Minibinder mutations against an Aeromonas zonular occludens toxin domain-containing protein

The target was a zonular occludens toxin domain-containing protein from Aeromonas.

Target sequence: MITLITGTPGSGKTLRCVEMLADLRNSDDPKTRSRLIFSNIIDLAPEIGAVAEFDPLRWMDLPEGSLIVVDEFQDFWPSRPSGSKRPESVAALNTHRHRGIDFVLLTQHPGLVDQDIRALVGRHLHAYRPRAQEHSVWYEWSYCETACQPKLKPIPEKKSSTKIFLLCINPQ

Starting binder sequence: NDKAAIEKELKKIVSLINEKDKKGSGGAKAEIKKRLKELEKQVDKKAKNDKEKKKFKGMIQNLNDYVELQ

Predicted complex (target, then binder):
Amino acid sequence: MITLITGTPGSGKTLRCVEMLADLRNSDDPKTRSRLIFSNIIDLAPEIGAVAEFDPLRWMDLPEGSLIVVDEFQDFWPSRPSGSKRPESVAALNTHRHRGIDFVLLTQHPGLVDQDIRALVGRHLHAYRPRAQEHSVWYEWSYCETACQPKLKPIPEKKSSTKIFLLCINPQ
Amino acid sequence: NDKAAIEKELKKIVSLINEKDKKGSGGAKAEIKKRLKELEKQVDKKAKNDKEKKKFKGMIQNLNDYVELQ
Repeated sequence: MITLITGTPGSGKTLRCVEMLADLRNSDDPKTRSRLIFSNIIDLAPEIGAVAEFDPLRWMDLPEGSLIVVDEFQDFWPSRPSGSKRPESVAALNTHRHRGIDFVLLTQHPGLVDQDIRALVGRHLHAYRPRAQEHSVWYEWSYCETACQPKLKPIPEKKSSTKIFLLCINPQ
Repeated sequence: NDKAAIEKELKKIVSLINEKDKKGSGGAKAEIKKRLKELEKQVDKKAKNDKEKKKFKGMIQNLNDYVELQ
């Protein structure tokens, strides 16, 4: 699974990712709880136990079953000109499912990142924090939604895979 | 450079885990566990401060858990 988390600074995207990692470490399943995590998120709690010493562009050299977390992932896989050669790290993504490797990729906006990666996104979470609010509004799609907004058409229920939910992200 | 030495050993341990998972060797598990024990001692001696020490010990603990539970 490739999960994309988007949002502006202060929207709670990093906090949401950290909560997902904490939930993984607190799983009742020993194999889930002990999963290797490679992450470039700065100042993760030591209890997460993520390995920071890795090259995201060499993710295919990491153990099978790993969870790979890349904050500011546009720095590694920026948007490419049309017709440009596909990097090895992008081309290899077609095999990640067979290797049991999952990704959590964080950026401010989908438009900043490689188009072939956007096409492979299986879950997109977007955070919007209204001004002066303690909570964020979250949107979820089963694909990369470049607009980062729900579609407001008269008949959305049968044409949209958009899920809308509100999460309380209290100070931690 | 002490931080770099710890990081280099962590990368080596990850490489050994990857090789073990491909070949399924019990001897590789024993070597990985031995290296993790030695690395923890080196972290206790060489980490600059408590924050860095806790960070590396967290990584070592999860690598141990992986080897034991997978």

All structures and binding effects described here were computed, not measured.

Round 1 tested M59L in binder helix 3, where methionine lay against the target's V51. This variant was predicted to bind far more weakly than the reference (the best design so far, here the starting one). Leucine reached target G49 as well as V51, but binder K54 lost target P46 and binder L69 lost target S34. Leucine's shape may have unseated the helix.

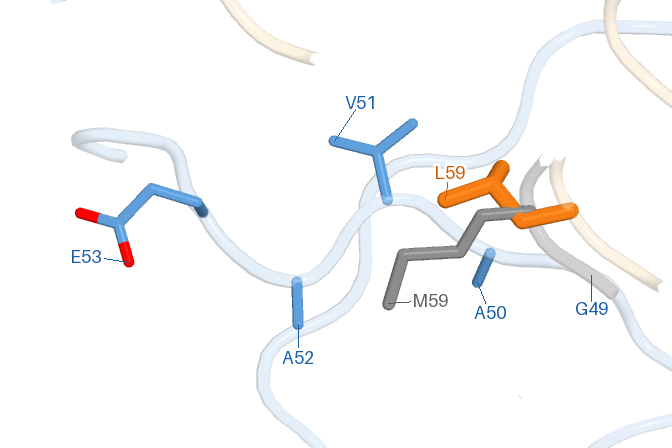
M59L beside target G49, V51 and E53, with the old side chain in gray, the new one in orange and target residues in blue. These views use one predicted model apiece and draw its polar contacts as dashes; only those that persist from model to model count as bonds in the text.

In round 2, Y66L replaced a helix 3 tyrosine that rested on target L36. The predicted grip loosened greatly. The variant could not be placed on the target reliably, so its contacts were unknown; perhaps leucine could not replace the ring's broad surface.

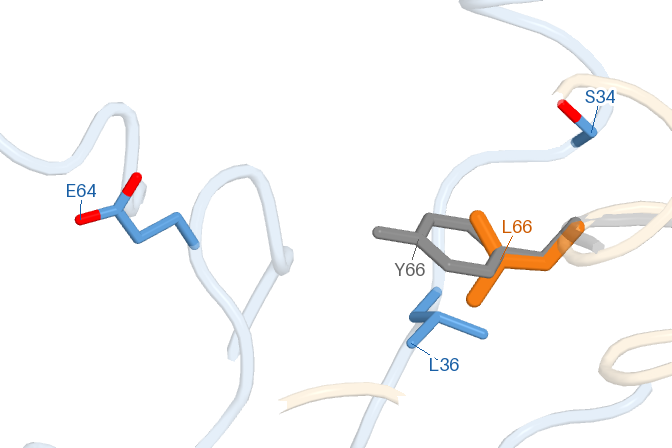
Y66L overlaid on the earlier design's pose, with target S34, L36 and E64.

Round 3 made L69F near the end of helix 3, where leucine met target P30 and S34. The result: essentially no change in predicted binding. Phenylalanine kept both partners, and binder N62 and D65 picked up contacts without evident benefit. The site seemed to accept either hydrophobic side chain.

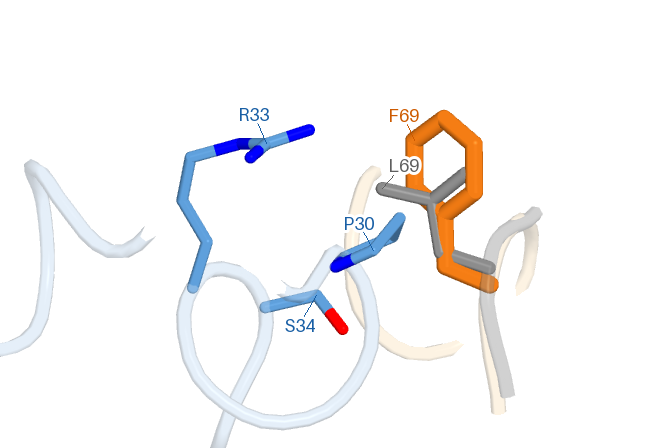
L69F with target P30, R33 and S34.

Round 4 introduced L63M at a helix 3 leucine that only grazed target L36. The computed verdict was stabilizing for binding, and this variant became the reference. Methionine lightly brushed target L36 and V51, while binder I17 gained packing against L36. The flexible side chain may have helped indirectly, by letting its neighbors settle.

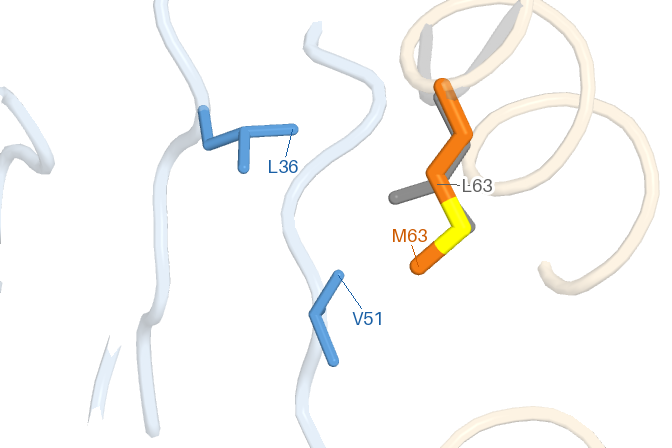
L63M with target L36 and V51.

Round 5 tried D65L, at a helix 3 aspartate in marginal contact with target S34. According to the structural model, binding decreased sharply. No dependable binding arrangement emerged, and the aspartate's faint contact did not explain so large a loss.

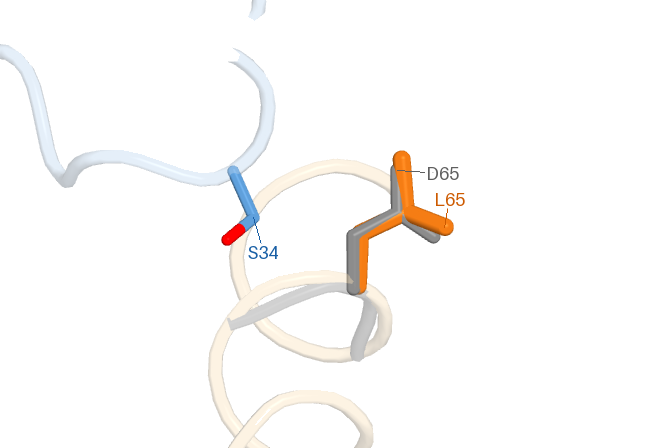
D65L overlaid on the earlier design's pose, with target S34.

Round 6 made Q70Y at the binder's C-terminus. Glutamine leaned on target K31 and hydrogen-bonded to its backbone and to target S34. With this mutation, predicted binding went down. Tyrosine kept the K31 contacts but not the S34 bond, and the binder's I17 and L69 lost target L36 and S34, respectively. The slimmer amide probably suited this polar spot better.

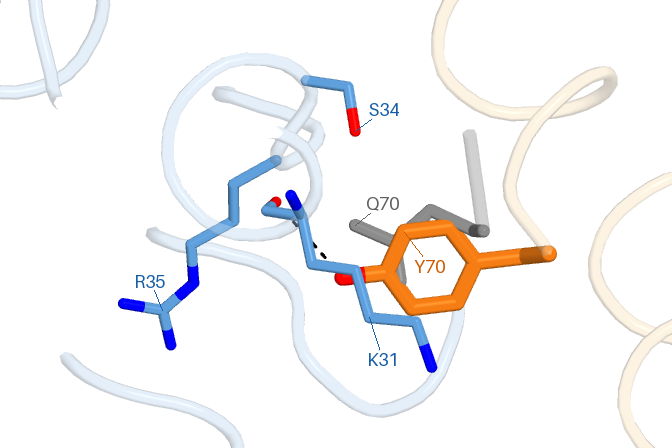
Q70Y with target K31, S34 and R35.

Round 7 tested M59I, with the reference's methionine now lying on target A50 and V51. This variant was a stronger binder in the prediction and became the reference, retaining M63. Isoleucine covered target G49, A50 and V51. Since leucine had also reached G49 and fared badly, albeit before L63M, the likely advantage was how isoleucine's β-branched shape fitted this loop.

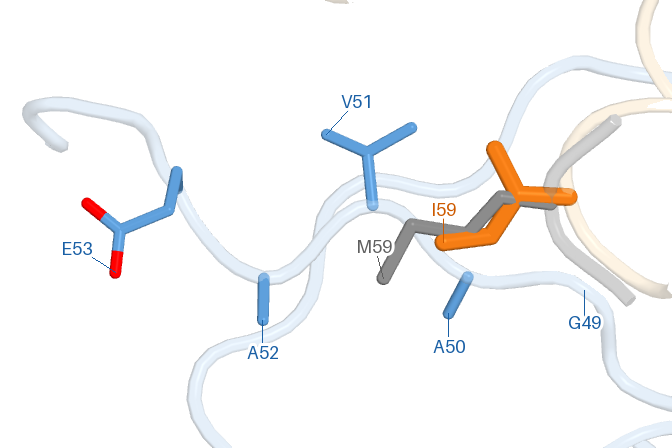
M59I with target G49, A50 and V51.

In round 8, K51R altered a helix 3 lysine that formed a salt bridge with target D43. The modelled grip stayed about as it was. Arginine instead hydrogen-bonded to the backbone of target D43 and L44 and touched P46. Binder K54 gained a salt bridge to target E47, while binder N62 lost target R25 and binder I17 lost L36. Gains and losses apparently cancelled.

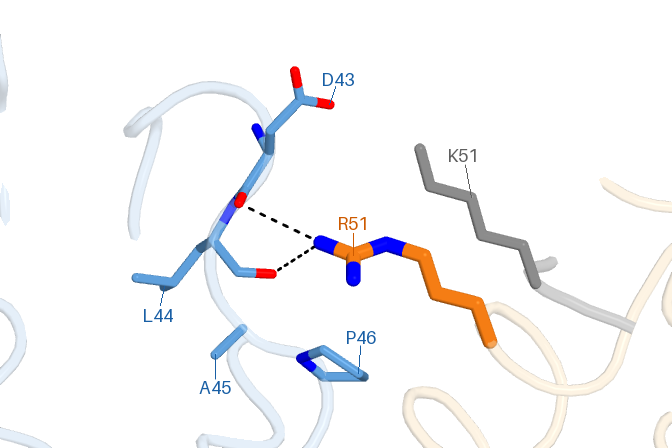
K51R with target D43, L44 and P46.

Round 9 made K55R in helix 3, where lysine scarcely reached target P46 and A52. The result: a better predicted binder, adopted as the reference with M63 and I59 retained. Arginine formed a salt bridge with target E53, and binder L10 and F56 now packed against that glutamate too. Arginine's reach and broad charged tip probably made the pairing possible.

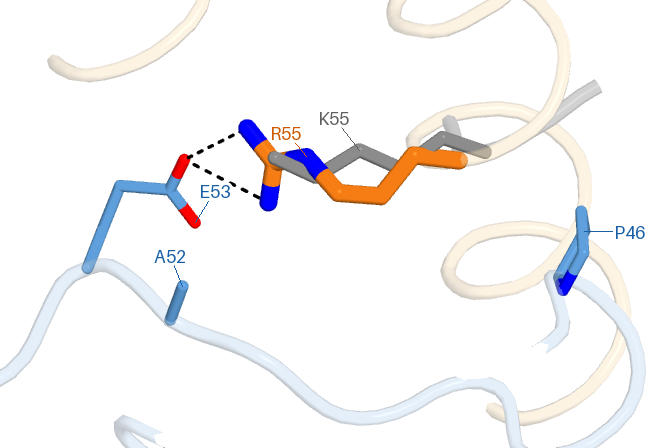
K55R with target P46, A52 and E53.

Round 10 introduced V14I in helix 1, where valine sat against target F38 and P63. The computed verdict was neutral for binding. Isoleucine kept both partners, and binder E52 came close to the like-charged target E53. The hydrophobic patch seemed to have room for an extra carbon without rewarding it.

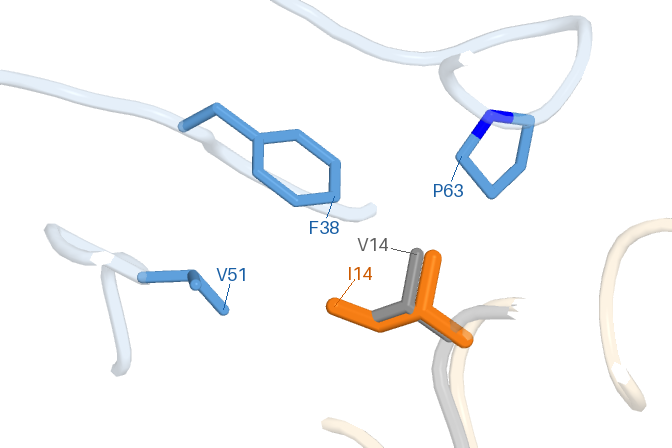
V14I with target F38, V51 and P63.

Round 11 tried N18A, removing a helix 1 asparagine that hydrogen-bonded to the backbone of target D61 and touched P63. According to the model, binding was largely unaffected. Alanine kept only the P63 contact. Binder D21 gained a hydrogen bond to the backbone of target E64, though near its negative charge, while binder N62 and L69 lost contacts. The D61 bond appeared dispensable, or was compensated.

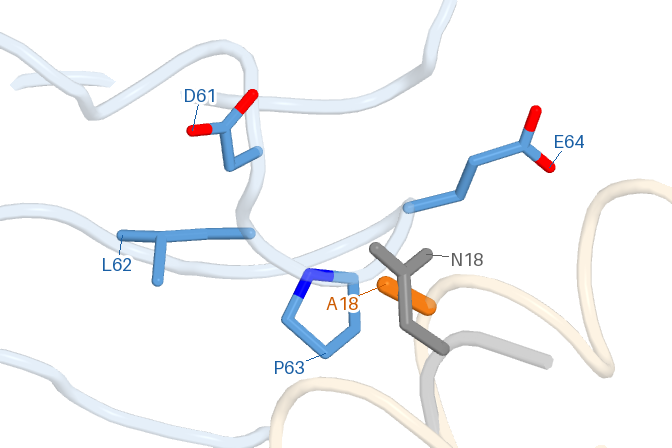
N18A with target D61, P63 and E64.

Round 12 made R55H, replacing the binder arginine paired with target E53. With this mutation, predicted binding went down. Histidine touched target P46 instead, binder L10 and F56 left E53, and binder K51 lost its salt bridge to target D43. Shorter and mostly uncharged, histidine presumably could not hold the glutamate.

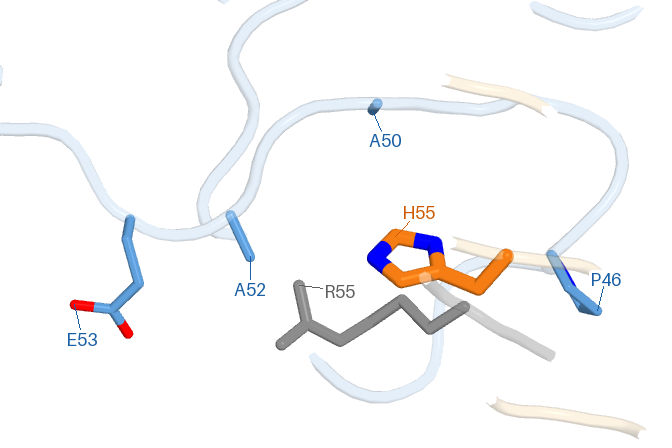
R55H with target P46, A52 and E53.

Round 13 tested L10K in helix 1, where leucine packed against target E53. This variant was predicted to be a much weaker binder than the reference. Lysine formed a salt bridge with E53 and touched target V51, but binder V14 lost target F38 and binder F56 lost E53. The new charge pair apparently did not repay the disturbed packing.

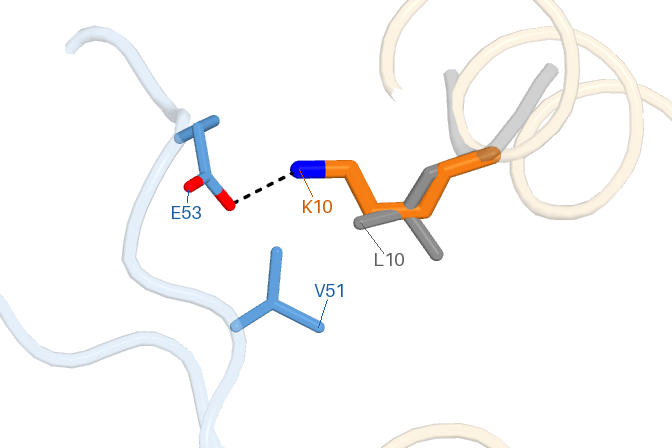
L10K with target V51 and E53.

In round 14, L10R replaced the same leucine against target E53. The predicted grip loosened, though less than with lysine. Arginine touched target V51 and hydrogen-bonded to the E53 backbone, while binder N62 lost its bond to the backbone of target S34. Both results suggested that a long, charged side chain fitted poorly here, despite the acidic neighbor.

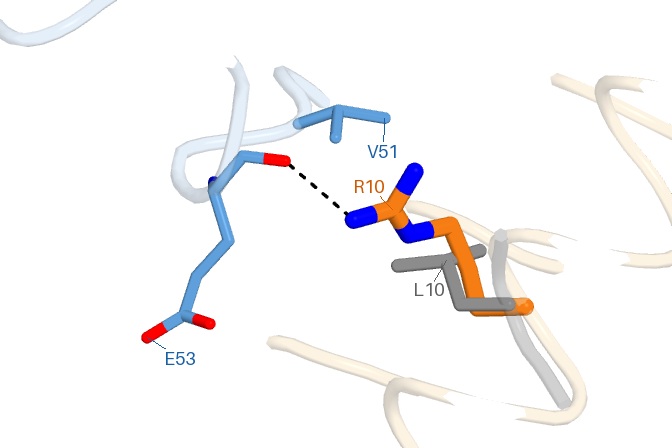
L10R with target V51 and E53.

Round 15 made K54L in helix 3, where lysine lay on target P46. The result: no real change in predicted binding. Leucine kept that contact, which probably needed only a stretch of hydrocarbon and no charge.

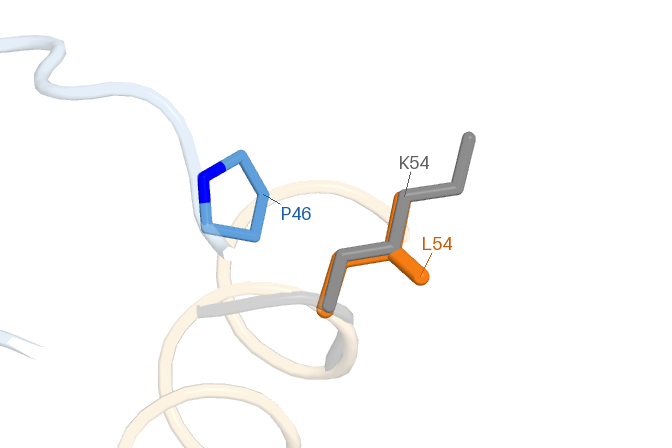
K54L with target P46.

The best design overall came from round 9 and carried K55R/M59I/L63M. It was predicted to bind far better than the starting design, with a confidently modelled interface.

Final binder sequence: NDKAAIEKELKKIVSLINEKDKKGSGGAKAEIKKRLKELEKQVDKKAKNDKEKKRFKGIIQNMNDYVELQ

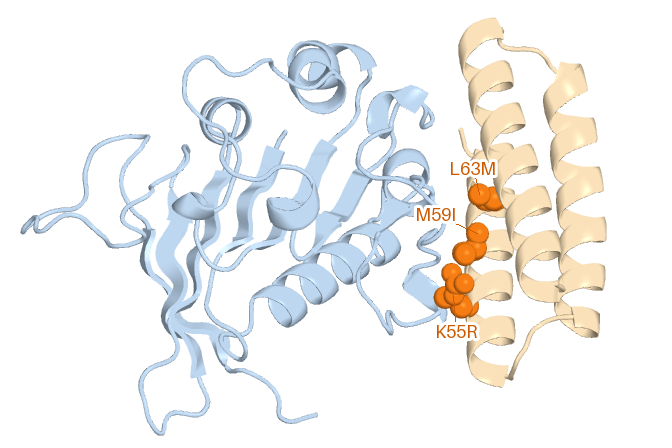
The final complex, with the target in pale blue, the binder in pale orange and the side chains that differ from the start as orange spheres.

For this target, the predictions favored a binder whose helix 3 offered arginine at 55 to pair with target E53, isoleucine at 59 to cover the G49 to V51 loop, and methionine at 63 near L36. They also favored keeping the binder's Y66 on target L36, its polar D65 and Q70 by target S34, and its hydrophobic L10 against target E53. Binder I17, F56 and N62 contacted the target too, but were never mutated.

Other binder positions were more forgiving: valine or isoleucine at 14, asparagine or alanine at 18, lysine or arginine at 51, lysine or leucine at 54, and leucine or phenylalanine at 69. The predictions argued against leucine at 59, 65 or 66, histidine at 55, tyrosine at 70, and lysine or arginine at 10, even where these added a contact or a salt bridge.